# Design review of a minibinder against Type VI secretion lipoprotein VasD

The target was the Type VI secretion lipoprotein VasD from a Candidatus Manganitrophaceae bacterium.

Target sequence: MLLLVVLMISACANKQIRLAVETSKQLNQGESGMALPLVVRVYQLRNKDRLEQADFQSLWKNDQDVLGDDLVDRREFTLHPNAKKLIEVDRIEGAEYVAIMGLFRRPDDQNKWREIHLLKGWGLTRRLMKIEAYDRKIEIVDY

Starting binder sequence: DDDDDDDEEIEEFLDEENANELEFYRERGLNDEAIKALKKASEKNPSEVLMYFGYFYEETGGEFSEEAQEELREKLRERFQ

Backbone model:
């Protein structure tokens, strides 16, 4: 009985995913070249396959259906050009991956509008995942 | 050690986050009433509001007259209230 209680308490020690995001002055440029605010979605997933196979349009318009049973948690946040943003989400039981997707005005055709990271083993000695966002790209640069 | 570095970095992010958001809108000529309206509308549906703001901002050429800002506030109320 005590061992089960101790194990439950220890599991709660890794409850947060923290994303420190820095953005470019040229973040999310529109057709005119003006930098624009960017909505980002942070997904927690059981499996990365459906996200990896999805195109931008289907995720933008229909992500919950596209991701289906892979989707554990879905949160939206706003980034502004030339800024820093701390994103904190609760790590949900069953999630194996975290992904960040930018709703870019002009998404690229090489999937640089999203990035995915394995959660297994992460968070034991690190508390912060560092992210950089640019005109058409968002990437995890330190974890 | 590494935990201490993360805590300091988190505090830096929090301090800069608030300043940078207001600076972005003010540099583009939004008055406090327009900024407040954007933040209020964004509390419920930030993706749709910010997409709308982006189109409106580009349509005006990246600067807001007082008349444009009144139109923005009215449209935000109509579409997101």
């Amino acid at each position: 009985m005590l061992l089960l209680v101790v194990l439950m308490i220890s599991a709660c020690a890794n409850k947060q995913i923290r994303l420190a995001v820095e953005t470019s002055k040229q973040l999310n440029q529109g057709e005119s070249g003006m930098a624009l605010p960017l909505v980002v979605r942070v997904y927690q997933l059981r499996n990365k396959d459906r996200l990896e196979q999805a195109d931008f349009q289907s995720l933008w318009k229909n992500d919950q259906d596209v991701l289906g049973d892979d989707l554990v948690d879905r949160r939206e946040f706003t980034l502004h050009p030339n800024a820093k943003k701390l994103i904190e989400v609760d790590r949900i039981e069953g999630a194996e991956y975290v992904a960040i997707m930018g709703l870019f005005r002009r998404p690229d055709d090489q999937n640089k509008w999203r990035e995915i990271h394995l959660l297994k083993g992460w968070g034991l000695t690190r508390r912060l995942m560092k992210i950089e966002a640019y005109d058409r790209k968002i990437e995890i640069v330190d974890y | 050690d590494d935990d201490d570095d993360d805590d300091e970095e988190i505090e830096e992010f929090l301090d800069e986050e608030n300043a940078n958001e207001l600076e972005f809108y003010r540099e583009r000529g939004l008055n406090d009433e327009a900024i407040k309206a954007l933040k209020k509308a964004s509390e419920k549906n930030p993706s749709e509001v910010l997409m709308y703001f982006g189109y409106f901002y580009e349509e005006t050429g990246g600067e807001f007259s007082e008349e444009a800002q009144e139109e923005l506030r009215e449209k935000l109320r109509e579409r997101f209230q």

Every structure and binding outcome described here was computationally predicted, and none was measured.

## The first and third binder helices

The first variant was Phe13Tyr + Ser47Thr. Phe13, in the binder's first helix, lay against target Ala20, Val21, Glu22, Lys84 and Lys85, while Ser47, in the third helix, touched target Val39. Predicted binding was essentially unchanged, and the starting design remained the current lead. Tyr13 kept the same neighbours except Glu22, and Thr47 added a contact with target Leu103 and a hydrogen bond to Glu76. Both substitutions were conservative, which may explain why the pair was tolerated.

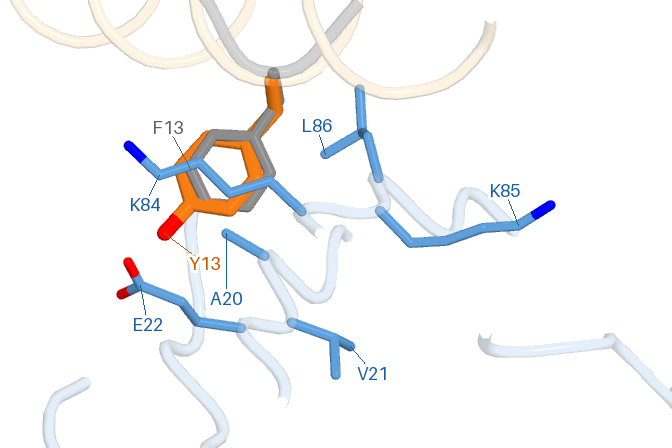
Phe13Tyr, with the old side chain in gray, the new one in orange, and target residues including Ala20, Val21, Lys84 and Lys85 in blue. Here and below, any dashes link polar atoms that lie close in one sampled model; only those that persist from model to model count as bonds in the text.

Phe56Met replaced a third-helix residue that had no consistent contact with the target. The result was a large predicted gain, and this variant became the current lead. Met56 made no lasting contact either, and binder Glu58 lost its contact with target Leu36, so the contacts did not explain the gain. A flexible side chain may have fitted within the binder better than a rigid ring.

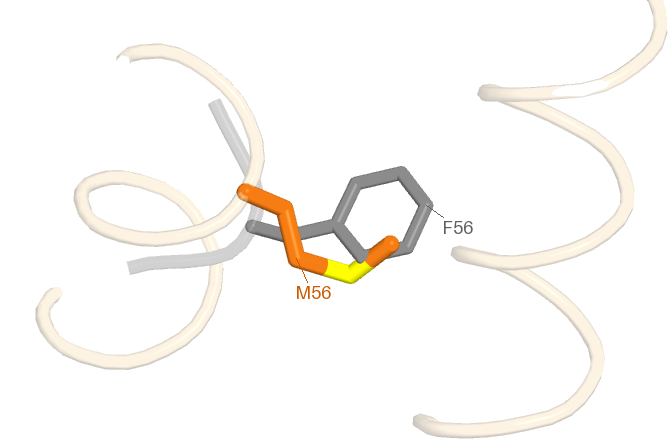
Phe56Met, with no target residue near enough to be drawn.

Glu16Leu + Phe24Met altered the first helix, where Glu16 formed a salt bridge with target Lys84 and Phe24 rested against target Pro37, His80 and Pro81. The pair was predicted to weaken binding severely and was dropped. The binder could no longer be placed reliably on the target. Losing the charge pair could have been responsible, as could losing a flat aromatic face suited to proline and histidine rings.

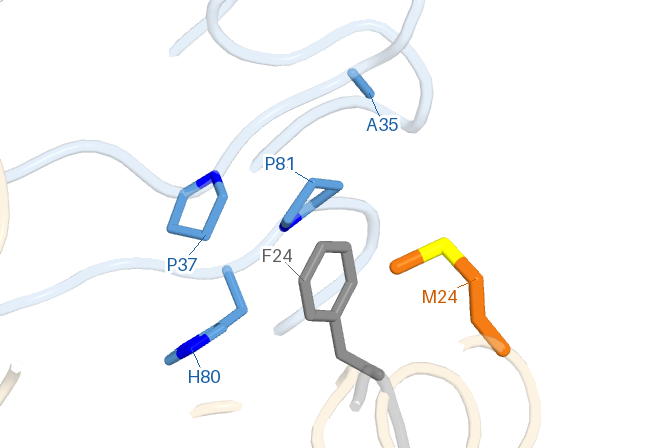
Phe24Met, overlaid on the earlier design's pose, beside target Ala35, Pro37, His80 and Pro81.

Next came Phe13Arg + Glu58His. Binder Phe13 covered the target strands around Ala20 and Lys84. Glu58, in the third helix, hydrogen-bonded to the backbone of target Glu31 and Ser32 and to the Ser32 side chain, touched Met34, and formed a salt bridge with Arg105. By the model, this variant was far less likely to bind, and it was not kept. No dependable bound arrangement emerged. Arginine may have suited the partly nonpolar strand surface poorly, and histidine lacked the negative charge that complemented Arg105, but the effects could not be separated.

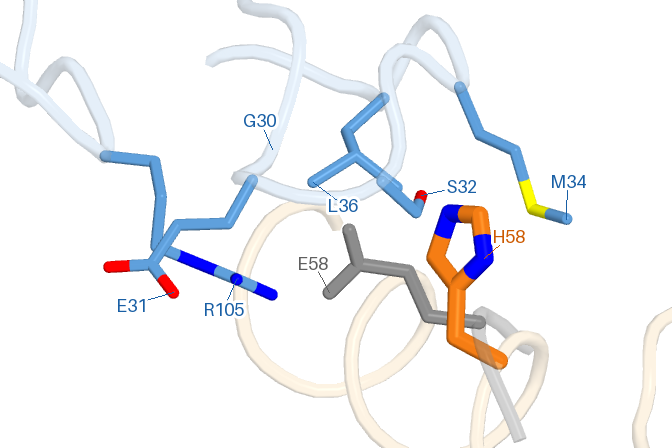
Glu58His, overlaid on the earlier design's pose, near target Glu31, Ser32, Met34 and Arg105.

Phe13Tyr + Asn20Ala changed that same ring over the target strands, together with a first-helix asparagine that touched target Ala83. The modelled interface improved, and both mutations joined Phe56Met in the current lead. Tyr13 lay against target Ala20, Val21, Lys84 and Lys85, and the binder's new Ala20 still met Ala83. Alanine favors helices and may have suited this small nonpolar contact. However, the earlier, neutral variant with Tyr13 had a different partner mutation and background, so neither change could take sole credit.

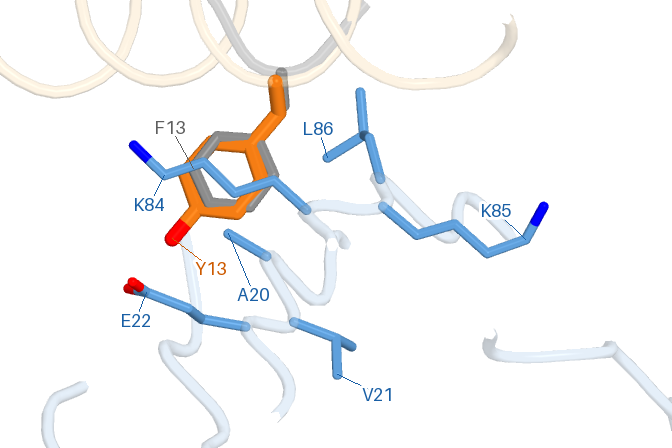
Phe13Tyr among target Ala20, Val21, Glu22, Lys84, Lys85 and Leu86.

## Around the target loop from Gly30 to Pro37

Tyr57Trp enlarged a third-helix ring that sat against target Met34 and Leu36. This single mutation brought a large predicted loss and was discarded. The binder's position became too uncertain for new contacts to be assigned. The bulkier indole may not have fitted against the loop, although an effect of losing the tyrosine hydroxyl could not be excluded.

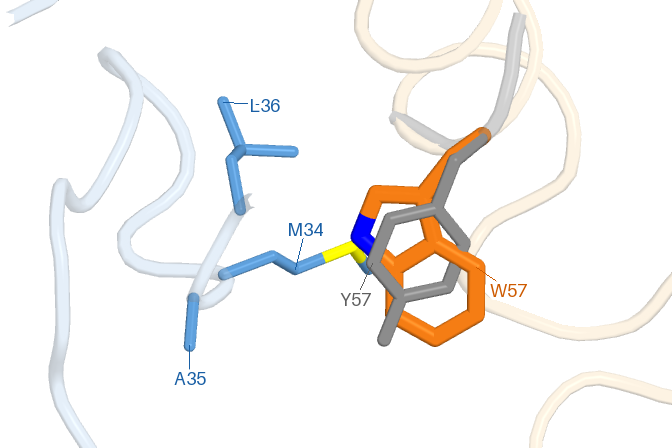
Tyr57Trp next to target Met34, Ala35 and Leu36.

In Asp1Asn + Leu50Met, the binder's terminal Asp1 had no regular partner on the target, while Leu50, in the third helix, touched target Pro37 and Thr78. The combination was predicted to strengthen binding and was carried into the current lead. Asn1 stayed out of the interface, Met50 reached target Val39 as well as Pro37 and Thr78, and binder Glu58 regained contact with target Leu36. The longer, more adaptable methionine plausibly covered this patch better, though it was not tested alone.

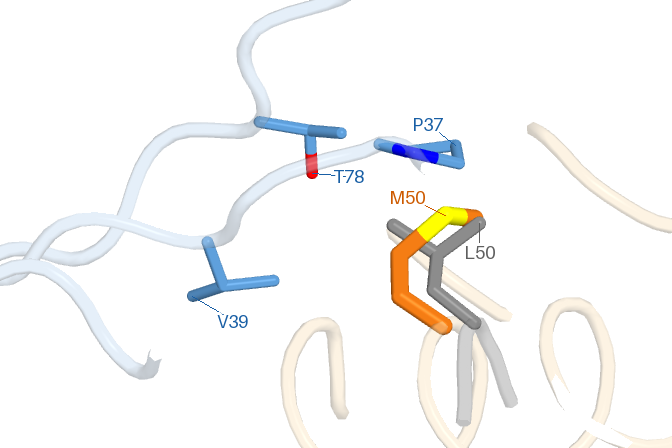
Leu50Met with target Pro37, Val39 and Thr78.

Ala20Glu + Glu58Tyr replaced the binder alanine beside target Ala83 and the glutamate that hydrogen-bonded to target Ser32, touched Met34 and Leu36, and paired with Arg105. The modelled interface deteriorated sharply, so the current lead stood. Glu20 kept the Ala83 contact and added a hydrogen bond to the backbone of target Lys84. Tyr58 still touched Ser32 and Met34, but the hydrogen bonds and salt bridge were gone, and binder Tyr55 also lost contact with Arg105. Disruption of this polar network seemed the likelier cause, consistent with the earlier variant containing His58, although each carried a second mutation.

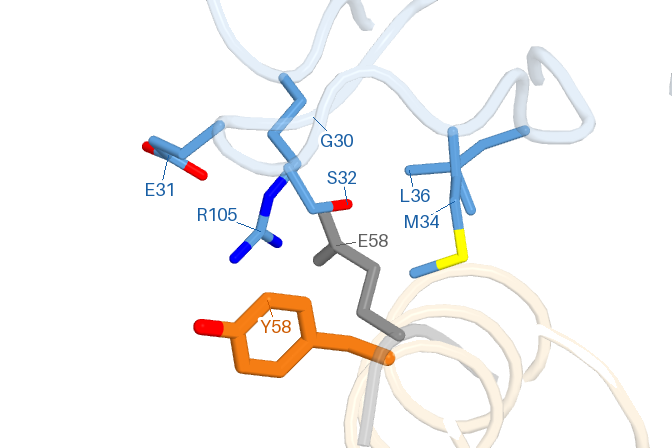
Glu58Tyr beside target Ser32, Met34, Leu36 and Arg105.

Gly62Leu added a side chain at a binder loop position that only grazed target Met34. It was predicted to weaken binding and was not retained. Leu62 made no more than the same marginal contact, while binder Glu58 traded its packing against target Ser32 and Leu36 for Gly30. Glycine permits backbone angles that are unfavorable for leucine, so the mutation may have strained the loop after the third helix.

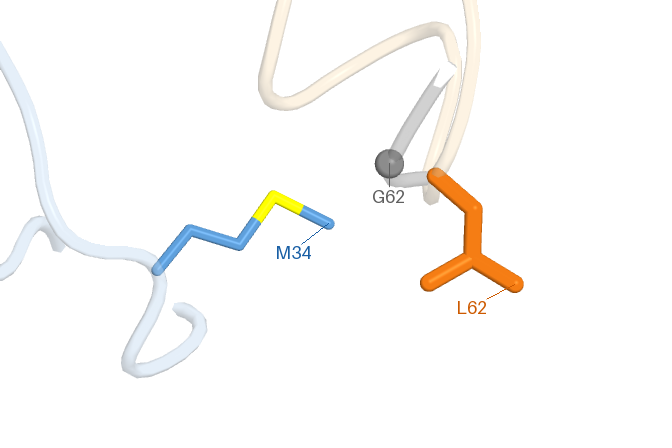
Gly62Leu near target Met34.

## The target surface from Glu76 to Lys85 and the binder's ends

Glu21Tyr + Pro46Arg changed Glu21, which lay against target His80 from the first helix, and Pro46, which touched target Val39 and Glu76 from the third. The outcome was a predicted loss, leaving the current lead in place. Arg46 formed a salt bridge with Glu76 and a hydrogen bond to target Thr78, while Tyr21 left His80 and merely brushed Thr78. The binder shifted: its Tyr13 and Glu17 reached target Phe77, but its Asp6 and Glu9 lost target Leu128, and the salt bridge from Glu9 to target Lys130 broke. The new interactions apparently did not make up for those displaced.

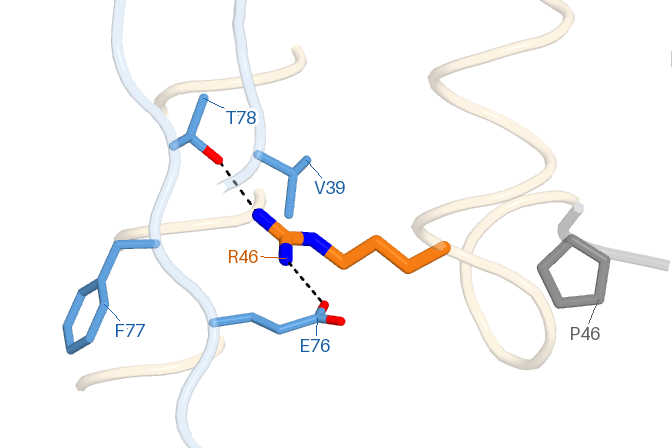
Pro46Arg, with the old binder overlaid on the new pose, beside target Val39, Glu76, Phe77 and Thr78.

Asp4Leu + Glu17Asp involved two first-helix residues: Asp4 had no persistent target contact, and Glu17 formed a salt bridge with target Lys85. The prediction hardly moved, and neither mutation was adopted. Leu4 found no partner, Asp17 preserved the salt bridge, and binder Asp6 lost contact with target Leu128. The long, flexible lysine could probably accommodate the shorter acid.

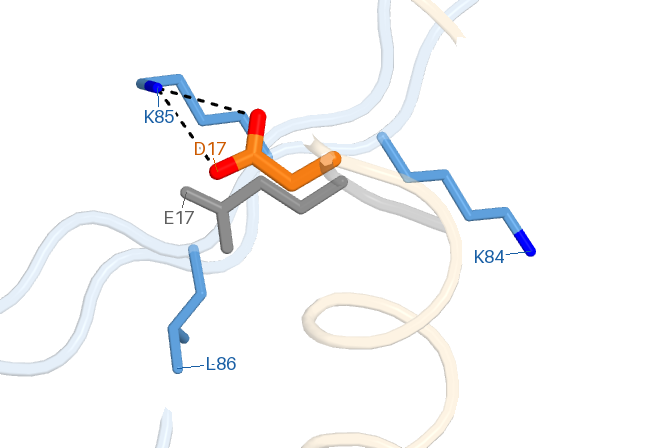
Glu17Asp with target Lys84, Lys85 and Leu86.

Ser47Asp + Phe53Ile lay in the third helix. In the current lead, Ser47 made only glancing contact with target Val39, Arg41, Glu76 and Leu103, and Phe53 rested on target Pro37. A large predicted loss followed, and the variant was set aside. The model gave no trustworthy placement for it. Asp47 may have been repelled by Glu76 or poorly hydrated beside Val39. Alternatively, the branched isoleucine may have been a poor substitute for a ring against proline.

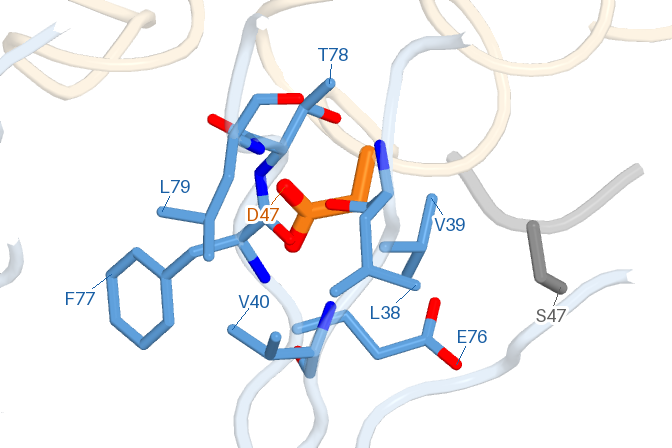
Ser47Asp, overlaid on the earlier design's pose, near target residues including Val39, Glu76 and Thr78.

Glu17Asp + Gln81Leu again shortened the acid paired with target Lys85, this time also changing the binder's last residue, which lay outside the interface. By the model, the variant was about as likely to bind as the current lead, which was kept. Asp17 again held the salt bridge, Leu81 made no regular contact, and binder Asp6 lost target Leu128. This supported the idea that either acid could serve at position 17.

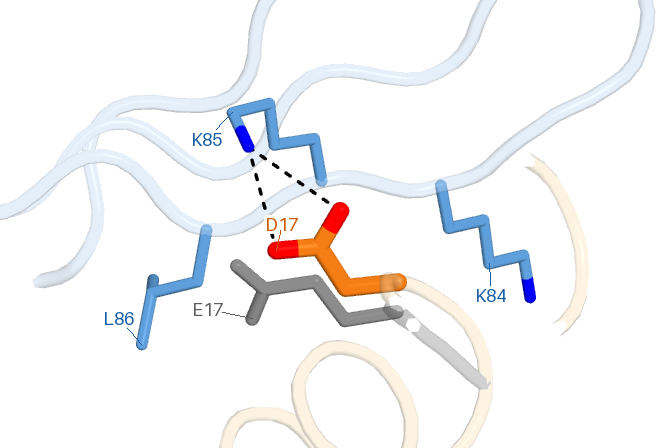
Glu17Asp alongside target Lys85 and its neighbours Lys84 and Leu86.

Glu21Met removed the charge from a binder side chain lying against target His80. The modelled interface neither improved nor deteriorated appreciably, and the mutation was not carried forward. Met21 still touched His80, suggesting that this contact did not require a carboxylate. Binder Ser42 gained a hydrogen bond to target Thr78, while binder Asp6 lost target Leu128 and binder Glu58 lost target Met34 and Leu36.

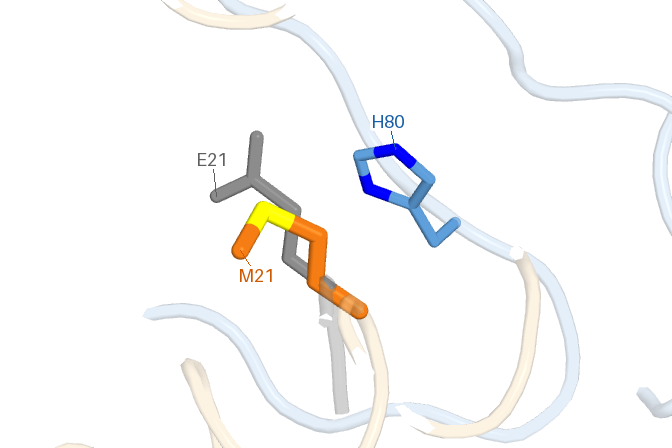
Glu21Met beside target His80.

Asp4Leu was then made alone, at the first-helix position with no lasting target contact. Predicted binding stayed level, and the current lead was unchanged. Leu4 did not engage the target, and no other contacts changed. Trading a charge for a nonpolar side chain probably mattered little because neither had a partner there.

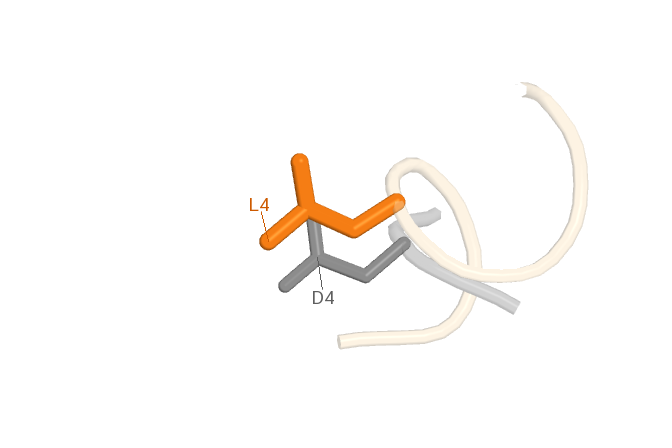
Asp4Leu, with no target residue close enough to appear.

Ser42Glu lengthened a residue in the binder's second helix that only just reached target Thr78. There was no clear predicted gain or loss, so serine was retained. Glu42 hydrogen-bonded to Thr78, while binder Asp6 lost contact with target Leu128. The new bond may have added little because it replaced similar bonds to water and restrained a flexible side chain.

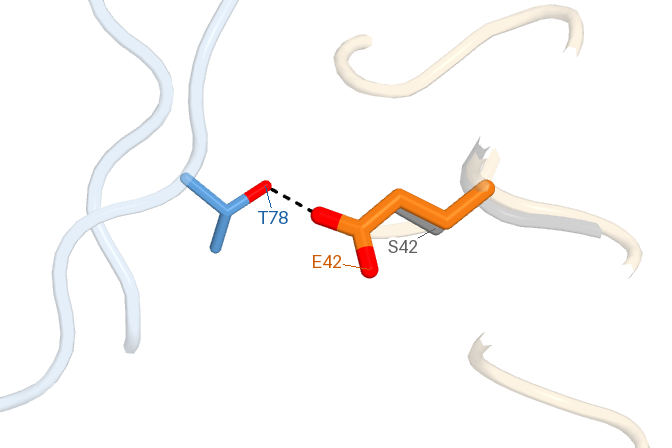
Ser42Glu next to target Thr78.

Asp7Tyr + Tyr25Phe changed first-helix Asp7, which had no consistent target contact, and Tyr25, which both leaned on target His80 and hydrogen-bonded to it. The pair was predicted to weaken binding greatly and was not adopted. Tyr7 found no target partner, and Phe25 still touched His80 but lacked the hydroxyl for the hydrogen bond. Binder Glu9 gained packing against target Lys130. The missing hydrogen bond was the most evident explanation, although an effect of Tyr7 on the helix remained possible.

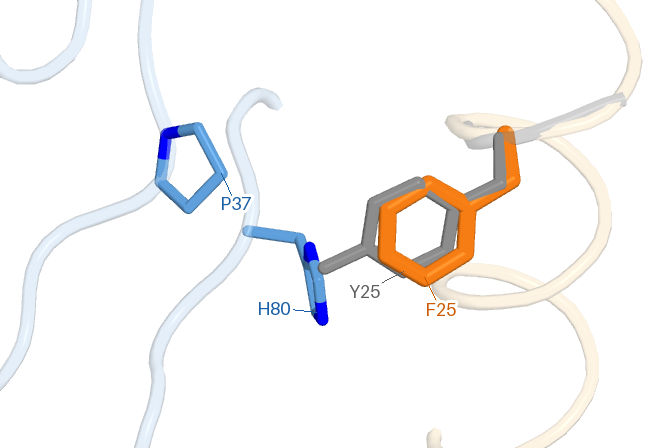
Tyr25Phe with target Pro37 and His80.

## The interface as a whole

The best design carried Asp1Asn + Phe13Tyr + Asn20Ala + Leu50Met + Phe56Met. By the model, it was far more likely to bind than the starting design, and its interface was predicted with confidence.

Final binder sequence: NDDDDDDEEIEEYLDEENAAELEFYRERGLNDEAIKALKKASEKNPSEVMMYFGYMYEETGGEFSEEAQEELREKLRERFQ

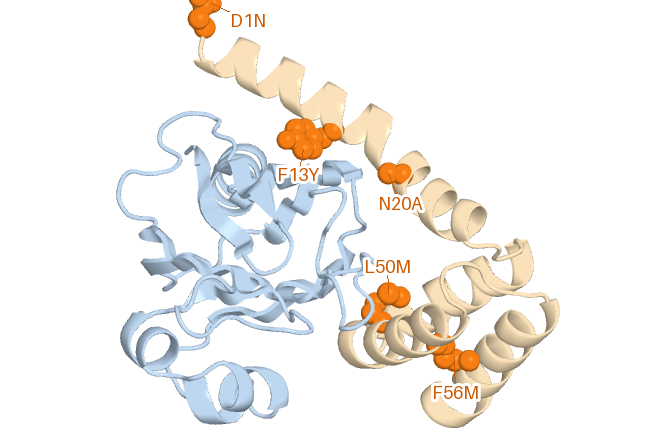
The final complex, with the target in pale blue, the binder in pale orange, and the side chains that differ from the start as orange spheres.

Along the binder's first helix, the predictions favored an aromatic ring at position 13 over target Ala20, Val21, Lys84 and Lys85, with alanine at position 20 against target Ala83. They also favored keeping Phe24 against target Pro37, His80 and Pro81, and Tyr25 hydrogen-bonded to His80. Acids at binder positions 9, 12 and 17 paired with target Lys130, Lys84 and Lys85, respectively. Position 17 accepted either acid, and positions 4, 21 and 42 tolerated leucine, methionine and glutamate, respectively.

Along the third helix, the predictions favored methionine at position 50 over target Pro37, Val39 and Thr78, a small neutral residue at 47, Phe53 against Pro37, and Glu58 linking target Ser32 and Arg105. Much of the evidence on both helices came from paired mutations and remained tentative. Single mutations gave firmer support to Tyr57 against target Met34 and Leu36, to Gly62 in the following loop, and to Met56 despite its lack of a steady target contact.

The predictions argued against tryptophan at binder position 57 and leucine at 62. With less certainty, they also disfavored placing a charge at 13 or 47, removing the rings at 24 or 53, giving up the polar interactions of Tyr25 or Glu58, and making new contacts at the cost of the first helix's hold on target Leu128 and Lys130.